The target is a CBS-domain-containing membrane protein from Gammaproteobacteria.

Target sequence: MPETKTAKQIMSQRLVTFRPDMDILEAVRVLIDKRISGAPVLDQLGNLVGMLTERDCLKVALDASYYRESGGKVESFMTPAVINVSADTPAVEIAERFATSHLRRLPVLENGRLIGIVSRRDVLRQLESGWELDASRA

Starting minibinder: QISEKIKLIARLLLRAIKDNGGDFDDDDRDFYYKAFQKIANYFEEQGKAEVFNRIAQEVADEE

In silico complex, binder last:
């Protein structure tokens, strides 16, 4: 793994975000249209307050009460304890985080502000594209 | 009978299954299989299996 690559260097800066008070069905439509598995939730001050994922949205479909309710807000479905990485987090540490969890995407923060998203796929792409990069390279 | 809410969730499920193709780990595979069973069964119970199948075909035909 390339220890010199950081979250900021491999992240996607094409940010899709949600608001806590956003209608959940609109958020689901965005996940479908953008073909992404999840996105960060920011409050009106730009603070990262949650993550909303496909899995979060689908969990409620397993509850019988979902089929009787009208919609809801993103904040009711999101995961509010947001695991994140800093801009300077090395790619190897990000890979370890993905290897030990169900997380597929991690928000990247710099100075407390969301600056990007790194995905499991982003890390794998970095490894595959760097043929001179492996664990022996240090 | 099938609300737009339920159709949208079905589409989300089917898109997620297609996009992840055999890349699920064991926990994710079990979760998505159970979600598939629950949602597909709901359509069948409503007599609307053909609507679920149409959504699945639309998702399968996407690039």
């Amino acid at each position: 793994m390339p220890e010199t690559k950081t979250a900021k260097q491999i992240m996607s800066q094409r940010l899709v975000t949600f608001r806590p008070d956003m209608d959940i069905l609109e958020a689901v439509r965005v996940l479908i249209d953008k073909r992404i598995s999840g996105a960060p939730v920011l409050d009106q001050l730009g603070n990262l307050v949650g993550m909303l994922t496909e899995r979060d949205c689908l969990k409620v479909a397993l509850d019988a009460s979902y089929y009787r309710e009208s919609g809801g807000k993103v904040e009711s479905f999101m995961t509010p304890a947001v695991i994140n990485v800093s801009a300077d987090t090395p790619a190897v540490e990000i890979a370890e985080r993905f290897a030990t969890s169900h997380l597929r995407r991690l928000p990247v923060l710099e100075n407390g502000r969301l600056i990007g998203i790194v995905s499991r796929r982003d890390v794998l792409r970095q490894l595959e594209s760097g043929w001179e990069l492996d664990a022996s390279r240090a | 009978q099938i609300s737009e809410k339920i159709k949208l969730i079905a589409r989300l499920l089917l898109r997620a299954i297609k996009d992840n193709g055999g890349d699920f780990d064991d926990d994710d595979r079990d979760f998505y299989y159970k979600a598939f069973q629950k949602i597909a069964n709901y359509f069948e119970e409503q007599g609307k299996a053909e609507v679920f199948n149409r959504i699945a075909q639309e998702v399968a035909d996407e690039e």

All structures and effects here are computed predictions, and none has been confirmed by experiment.

Suppose F24D were introduced into the binder, replacing a loop phenylalanine that grazes target R104. What would happen to its binding?

Result: It would probably weaken, so the starting design remains the incumbent, the best so far. Aspartate could in principle pair with arginine, but the prediction offers no reliable pose to explain the loss.

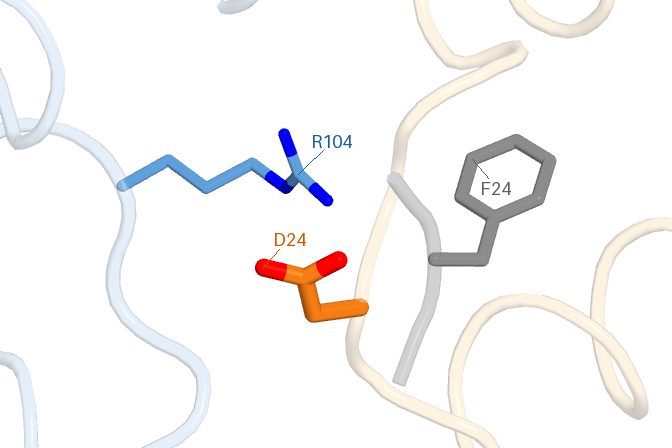
F24D overlaid on the earlier pose near target R104, with the old side chain gray, the new one orange and target residues blue. Only one of the repeated predictions is pictured each time, with dashes for its possible hydrogen bonds; the text counts only contacts that most of the models share.

Binder F31, in helix 2, rests against target R55, L58, K59 and L62. Compared with the incumbent, does F31W improve binding?

Result: No, predicted binding declines. The new contacts are uncertain, but the larger ring may fit this patch poorly.

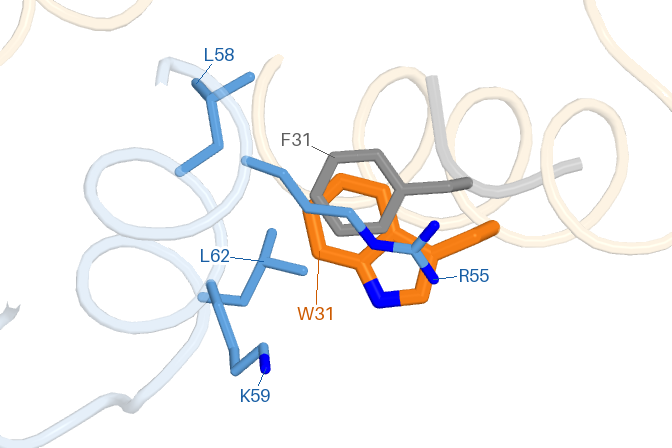
F31W beside target R55, L58, K59 and L62.

Would you keep or drop a mutant combining F31V, at that same patch, with A35L, where the helix 2 alanine only brushes target L62?

Result: Drop it; predicted binding suffers. No dependable pose emerges, though a larger residue one turn along apparently cannot stand in for the ring.

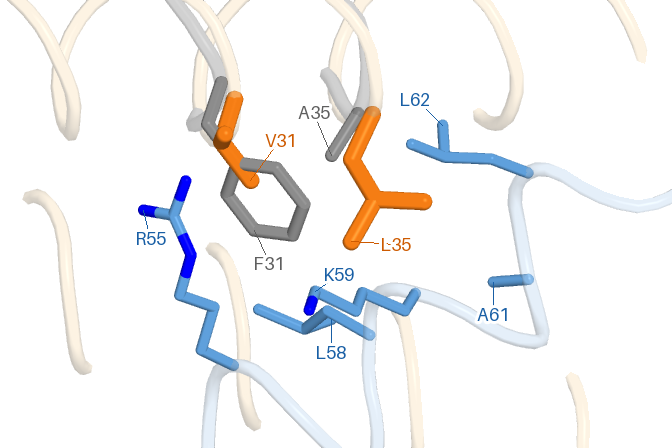
F31V and A35L overlaid on the earlier pose, with target R55, L58, K59, A61 and L62.

Binder F31 and its neighbor Y32 both contact target L58. Is binding diminished by F31D with Y32N?

Result: Yes, it is predicted to be diminished. The placement is unresolved, but short polar side chains would plausibly cover the leucine less well than two rings.

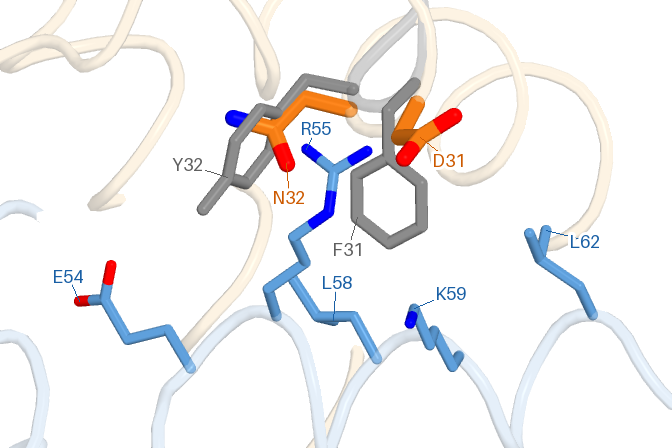
F31D and Y32N overlaid on the earlier pose, with target E54, R55, L58, K59 and L62.

Suppose the same two rings over target L58 were replaced through F31N and Y32R. What would happen to binding?

Result: It would be expected to weaken. With no trustworthy pose, lost hydrophobic packing and repulsion from target R55 are only possibilities.

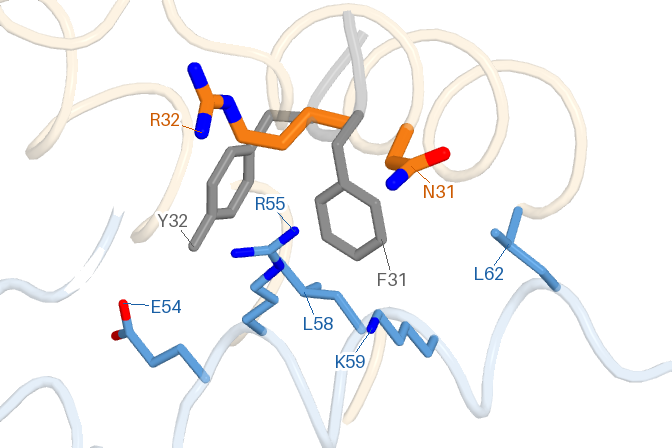
F31N and Y32R beside target E54, R55, L58, K59 and L62.

Binder L12, in helix 1, nestles among target V28, I32, E54 and L58. Does the L12I mutant bind better than the incumbent?

Result: No, predicted binding declines, and the pose is uncertain. Isoleucine is just as large but branches nearer the backbone, suggesting that shape matters here.

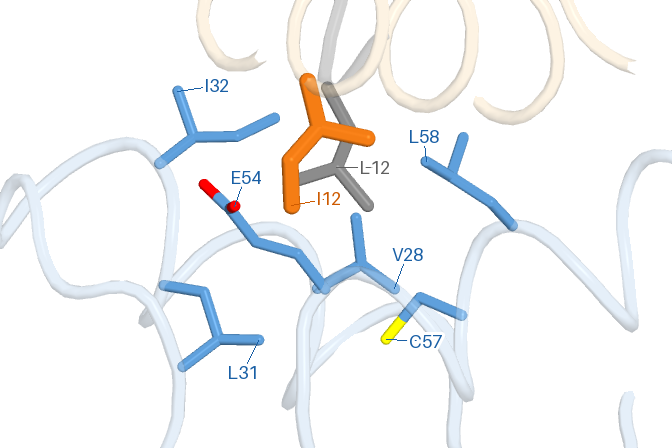
L12I among target V28, I32, E54 and L58.

Binder F24 lightly touches target R104, while Y42 in helix 2 leans on target Y67. Would you keep or drop F24E with Y42L?

Result: Drop it; binding is expected to suffer. The contacts cannot be assigned. An acid at 24 has already fared poorly, but either substitution could be responsible.

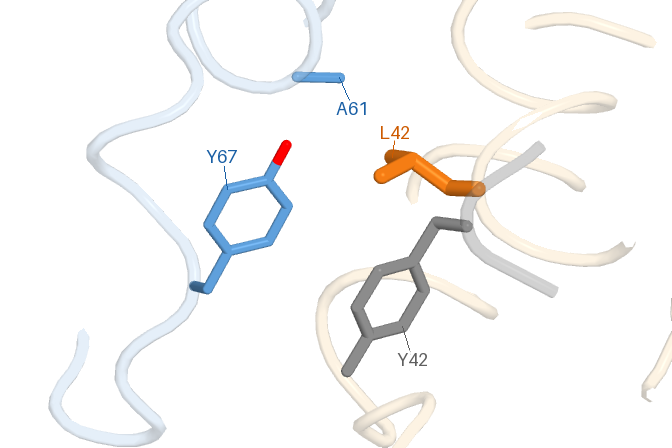
Y42L beside target A61 and Y67.

Binder I9, in helix 1, lies against target Y66. Is binding diminished in the I9L mutant?

Result: No, predicted binding is enhanced, and this becomes the incumbent. L9 still meets target Y66, binder I6 loses its contact with that ring, and binder D25 gains a hydrogen bond to target H102. Leucine's different branching may let the binder settle more favorably.

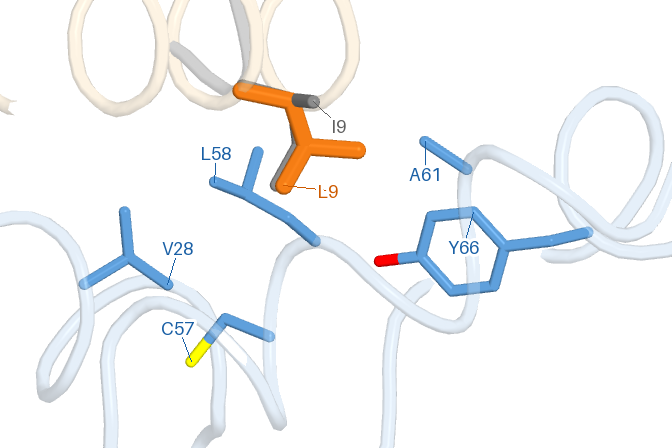
I9L with target V28, C57, L58, A61 and Y66.

Binder D19 in helix 1 skims target R35 and R121, and D28 in helix 2 forms a salt bridge with target R55. Suppose D19V and D28G were introduced. How would binding respond?

Result: It is predicted to weaken. V19 makes no lasting contact, G28 hardly reaches R55, and binder D23 loses its salt bridge to target R121. The lost charge pairs are a likely cause, though the substitutions are not tested separately.

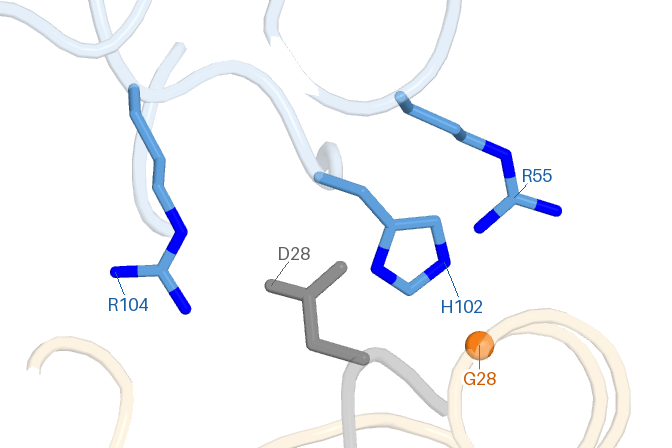
D28G near target R55, H102 and R104.

Binder A16, in helix 1, just reaches target E54. Compared with the incumbent, does A16Y improve binding?

Result: No, predicted binding declines steeply. No reliable pose is found, but a tyrosine ring may be too bulky for the space the alanine occupies.

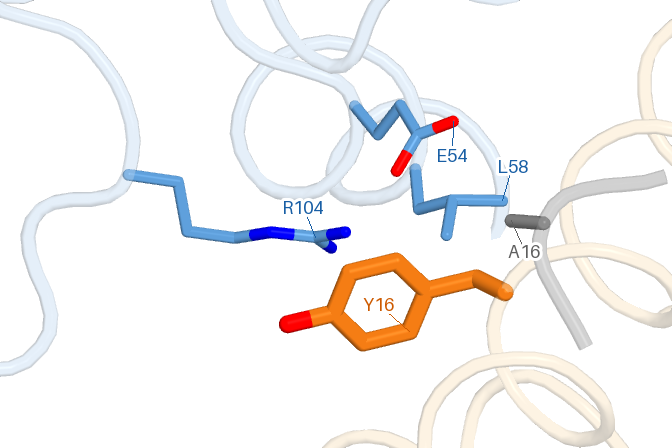
A16Y near target E54, L58 and R104.

Would you keep or drop F31V alone, which changes the binder side chain covering target R55, L58, K59 and L62?

Result: Drop it; predicted binding suffers even with no second substitution involved. The pose is unreliable, but valine is probably too short to span this patch.

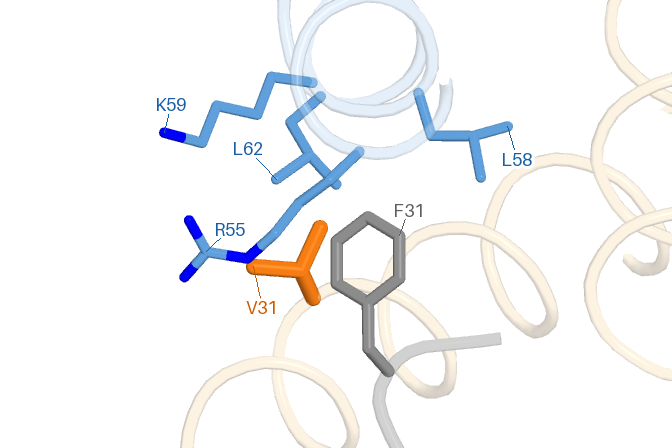
F31V beside target R55, L58, K59 and L62.

Binder L9 meets target Y66, and binder L12 sits among target V28, I32, E54 and L58. Is binding diminished by L9F with L12I?

Result: Yes, it is predicted to be greatly diminished, and the new contacts are unresolved. L12I alone brought a smaller loss on the starting design, so a ring at position 9 may add crowding, though L9F is not tested by itself.

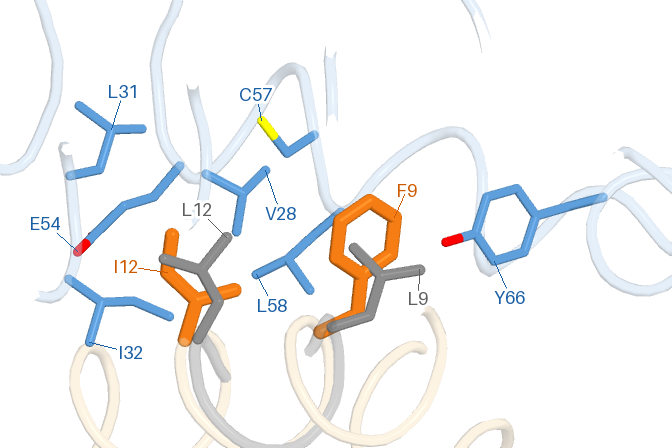
L9F and L12I with target V28, I32, E54, L58 and Y66.

Suppose R11W were introduced, replacing a helix 1 arginine that lies along target I32. What would happen to binding?

Result: It would be expected to weaken. W11 still touches I32, and binder R15 now joins it, but binder L8 loses contact with target L25 and the backbone of binder E63 loses its hydrogen bond to target R35. The rigid ring may nudge the binder enough to cost more than it gains.

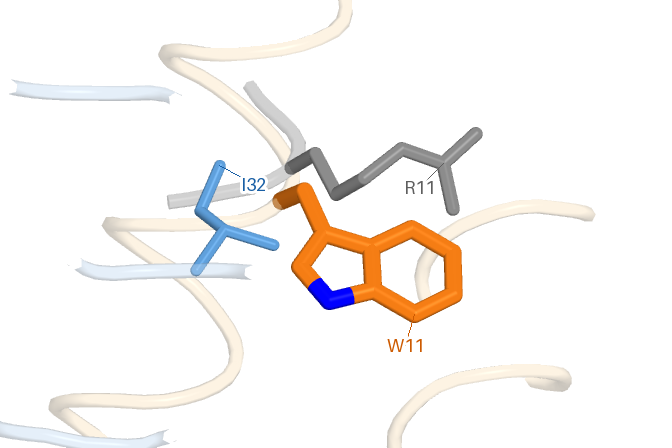
R11W beside target I32.

L12Y puts tyrosine in place of the binder leucine that contacts target V28, I32, E54 and L58. Does this mutant bind better than the incumbent?

Result: No, predicted binding falls sharply. The binder cannot be placed with any certainty, but a large ring with a polar tip probably overfills this mostly hydrophobic site.

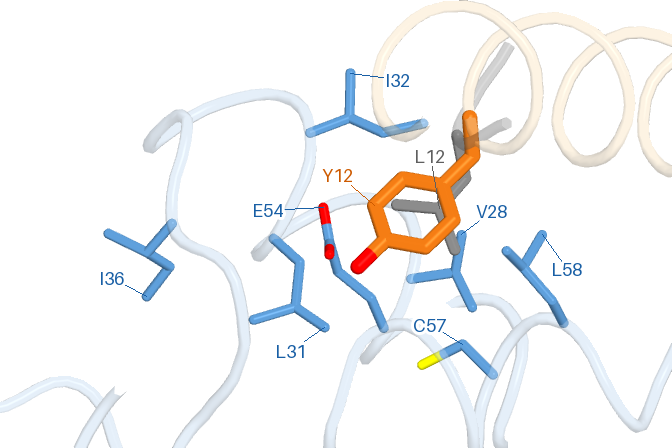
L12Y among target V28, L31, I32, I36, E54 and L58.

Binder A16 grazes target E54, and binder Y42 rests on target Y67. Would you keep or drop A16V with Y42R?

Result: Keep it; predicted binding improves greatly, and the incumbent now carries I9L, A16V and Y42R. V16 sits against E54, and R42 retains the contact with Y67. Binder K5 gains hydrogen bonds to the backbone of target S65, R68 and S70 while losing the one to E69. Binder I6 parts from target Y67, and binder L8 from target L25. Valine may fill a small gap, and arginine can lie favorably against an aromatic ring, but neither substitution can be credited alone.

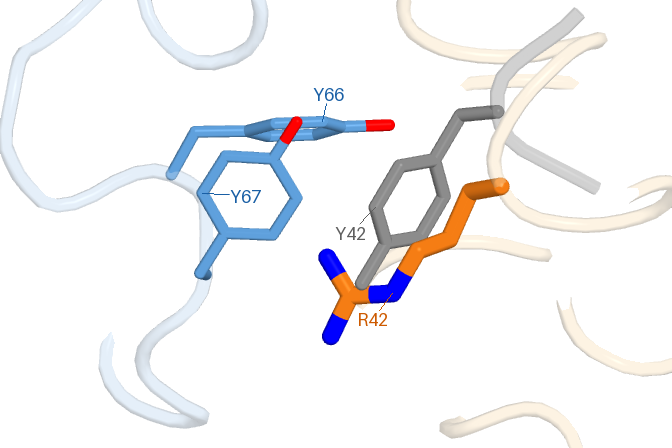
Y42R beside target Y66 and Y67.

Binder K34, in helix 2, makes only glancing contact with target L62. Is binding diminished in the K34G mutant?

Result: Yes, predicted binding is much diminished. G34 has no persistent contact, binder K5 and I6 stop packing against target Y66, and K5 loses its hydrogen bond to target S65. Binder D27 gains a salt bridge to target R55 and a contact with H102, while binder R15 comes near the like charge of target R35. Glycine favors helices poorly, so a looser helix 2 may underlie these scattered shifts.

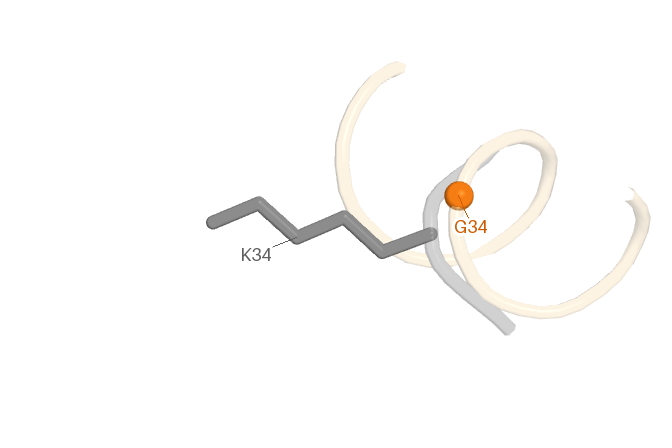
K34G with the old binder overlaid on the new pose, and no target residue near enough to be drawn.

Suppose V16N were introduced, replacing the binder valine that sits against target E54. What would happen to binding?

Result: It is predicted to weaken greatly. N16 forms a hydrogen bond to E54, while binder N20 loses its hydrogen bond to target R104. The new bond may not repay the cost of stripping water from a polar side chain and giving up valine's packing.

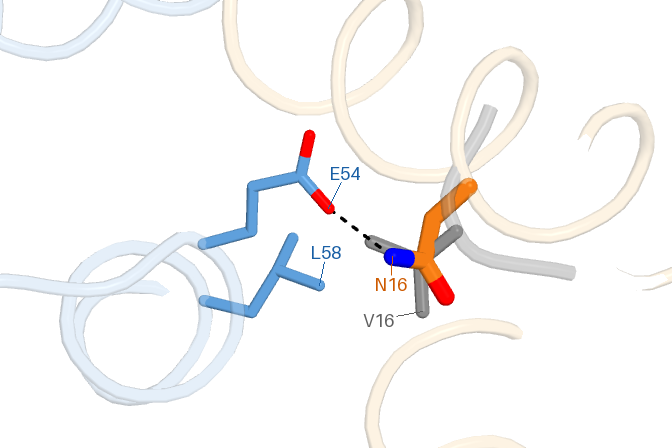
V16N beside target E54 and L58.

Binder R15, in helix 1, forms a salt bridge with target E54 and hydrogen bonds to the backbone of target L31 and I36, while binder Y32 covers target R55 and L58. Does R15Q with Y32F improve on the incumbent?

Result: No, predicted binding declines severely, and no dependable pose remains. Glutamine cannot supply arginine's charge or reach, which is a plausible cause, but the missing tyrosine hydroxyl could also contribute.

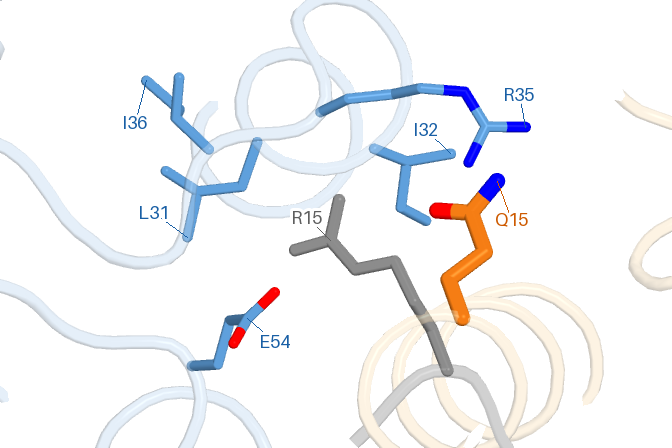
R15Q near target L31, I32, R35, I36 and E54.

In the incumbent, binder I6 in helix 1 leans on target Y66. Would you keep or drop the I6V mutant?

Result: Keep it; predicted binding improves, making this the incumbent. V6 still meets Y66, so the contacts do not explain the gain, although the smaller side chain may fit more easily.

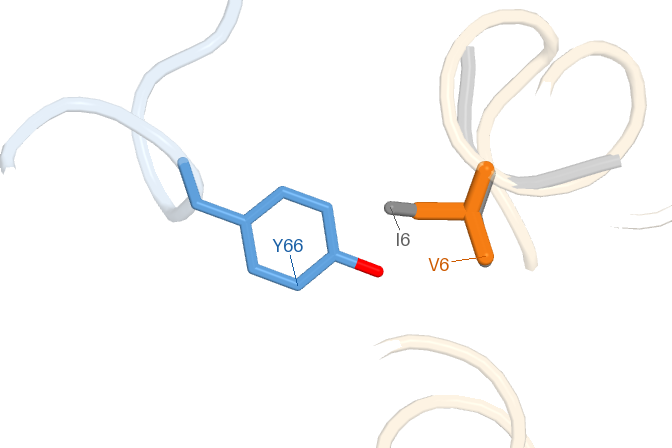
I6V beside target Y66.

The best design overall carries I6V, I9L, A16V and Y42R. It is predicted to bind far better than the starting design, with a confidently modelled interface.

Final minibinder: QISEKVKLLARLLLRVIKDNGGDFDDDDRDFYYKAFQKIANRFEEQGKAEVFNRIAQEVADEE

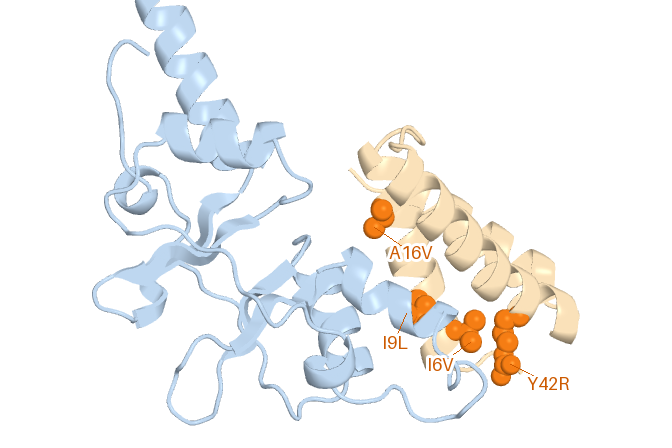
The final complex, with the target pale blue, the binder pale orange and the side chains changed by I6V, I9L, A16V and Y42R as orange spheres.

Against this target, the predictions favor closely fitted nonpolar side chains on binder helix 1. Leucine at 12 suits the site formed by target V28, I32, E54 and L58, with binder L13 also touching L58. Valine at 6 and leucine at 9 suit target Y66, and L9 reaches target V60 as well in the final design. At 16, valine does better against target E54 than asparagine. On helix 2, phenylalanine at 31 spans target R55, L58, K59 and L62, with tyrosine at 32 beside it. Arginine at 42 lies against target Y67, though its benefit is seen only together with valine at 16.

Around this core, the favored design holds a set of polar contacts. Binder K5 bonds to the backbone of the target loop from S65 to S70, binder R15 engages target E54 and the backbone of L31 and I36, binder D28 pairs with target R55, and binder D25 bonds to target H102.

The predictions disfavor large rings at binder positions 11, 12 and 16, isoleucine at 12, aspartate at 24, glycine at 34 and every replacement tried at 31. Phenylalanine at 9 and the removal of the charges at 15, 19 and 28 also look unfavorable, but that evidence comes only from paired substitutions.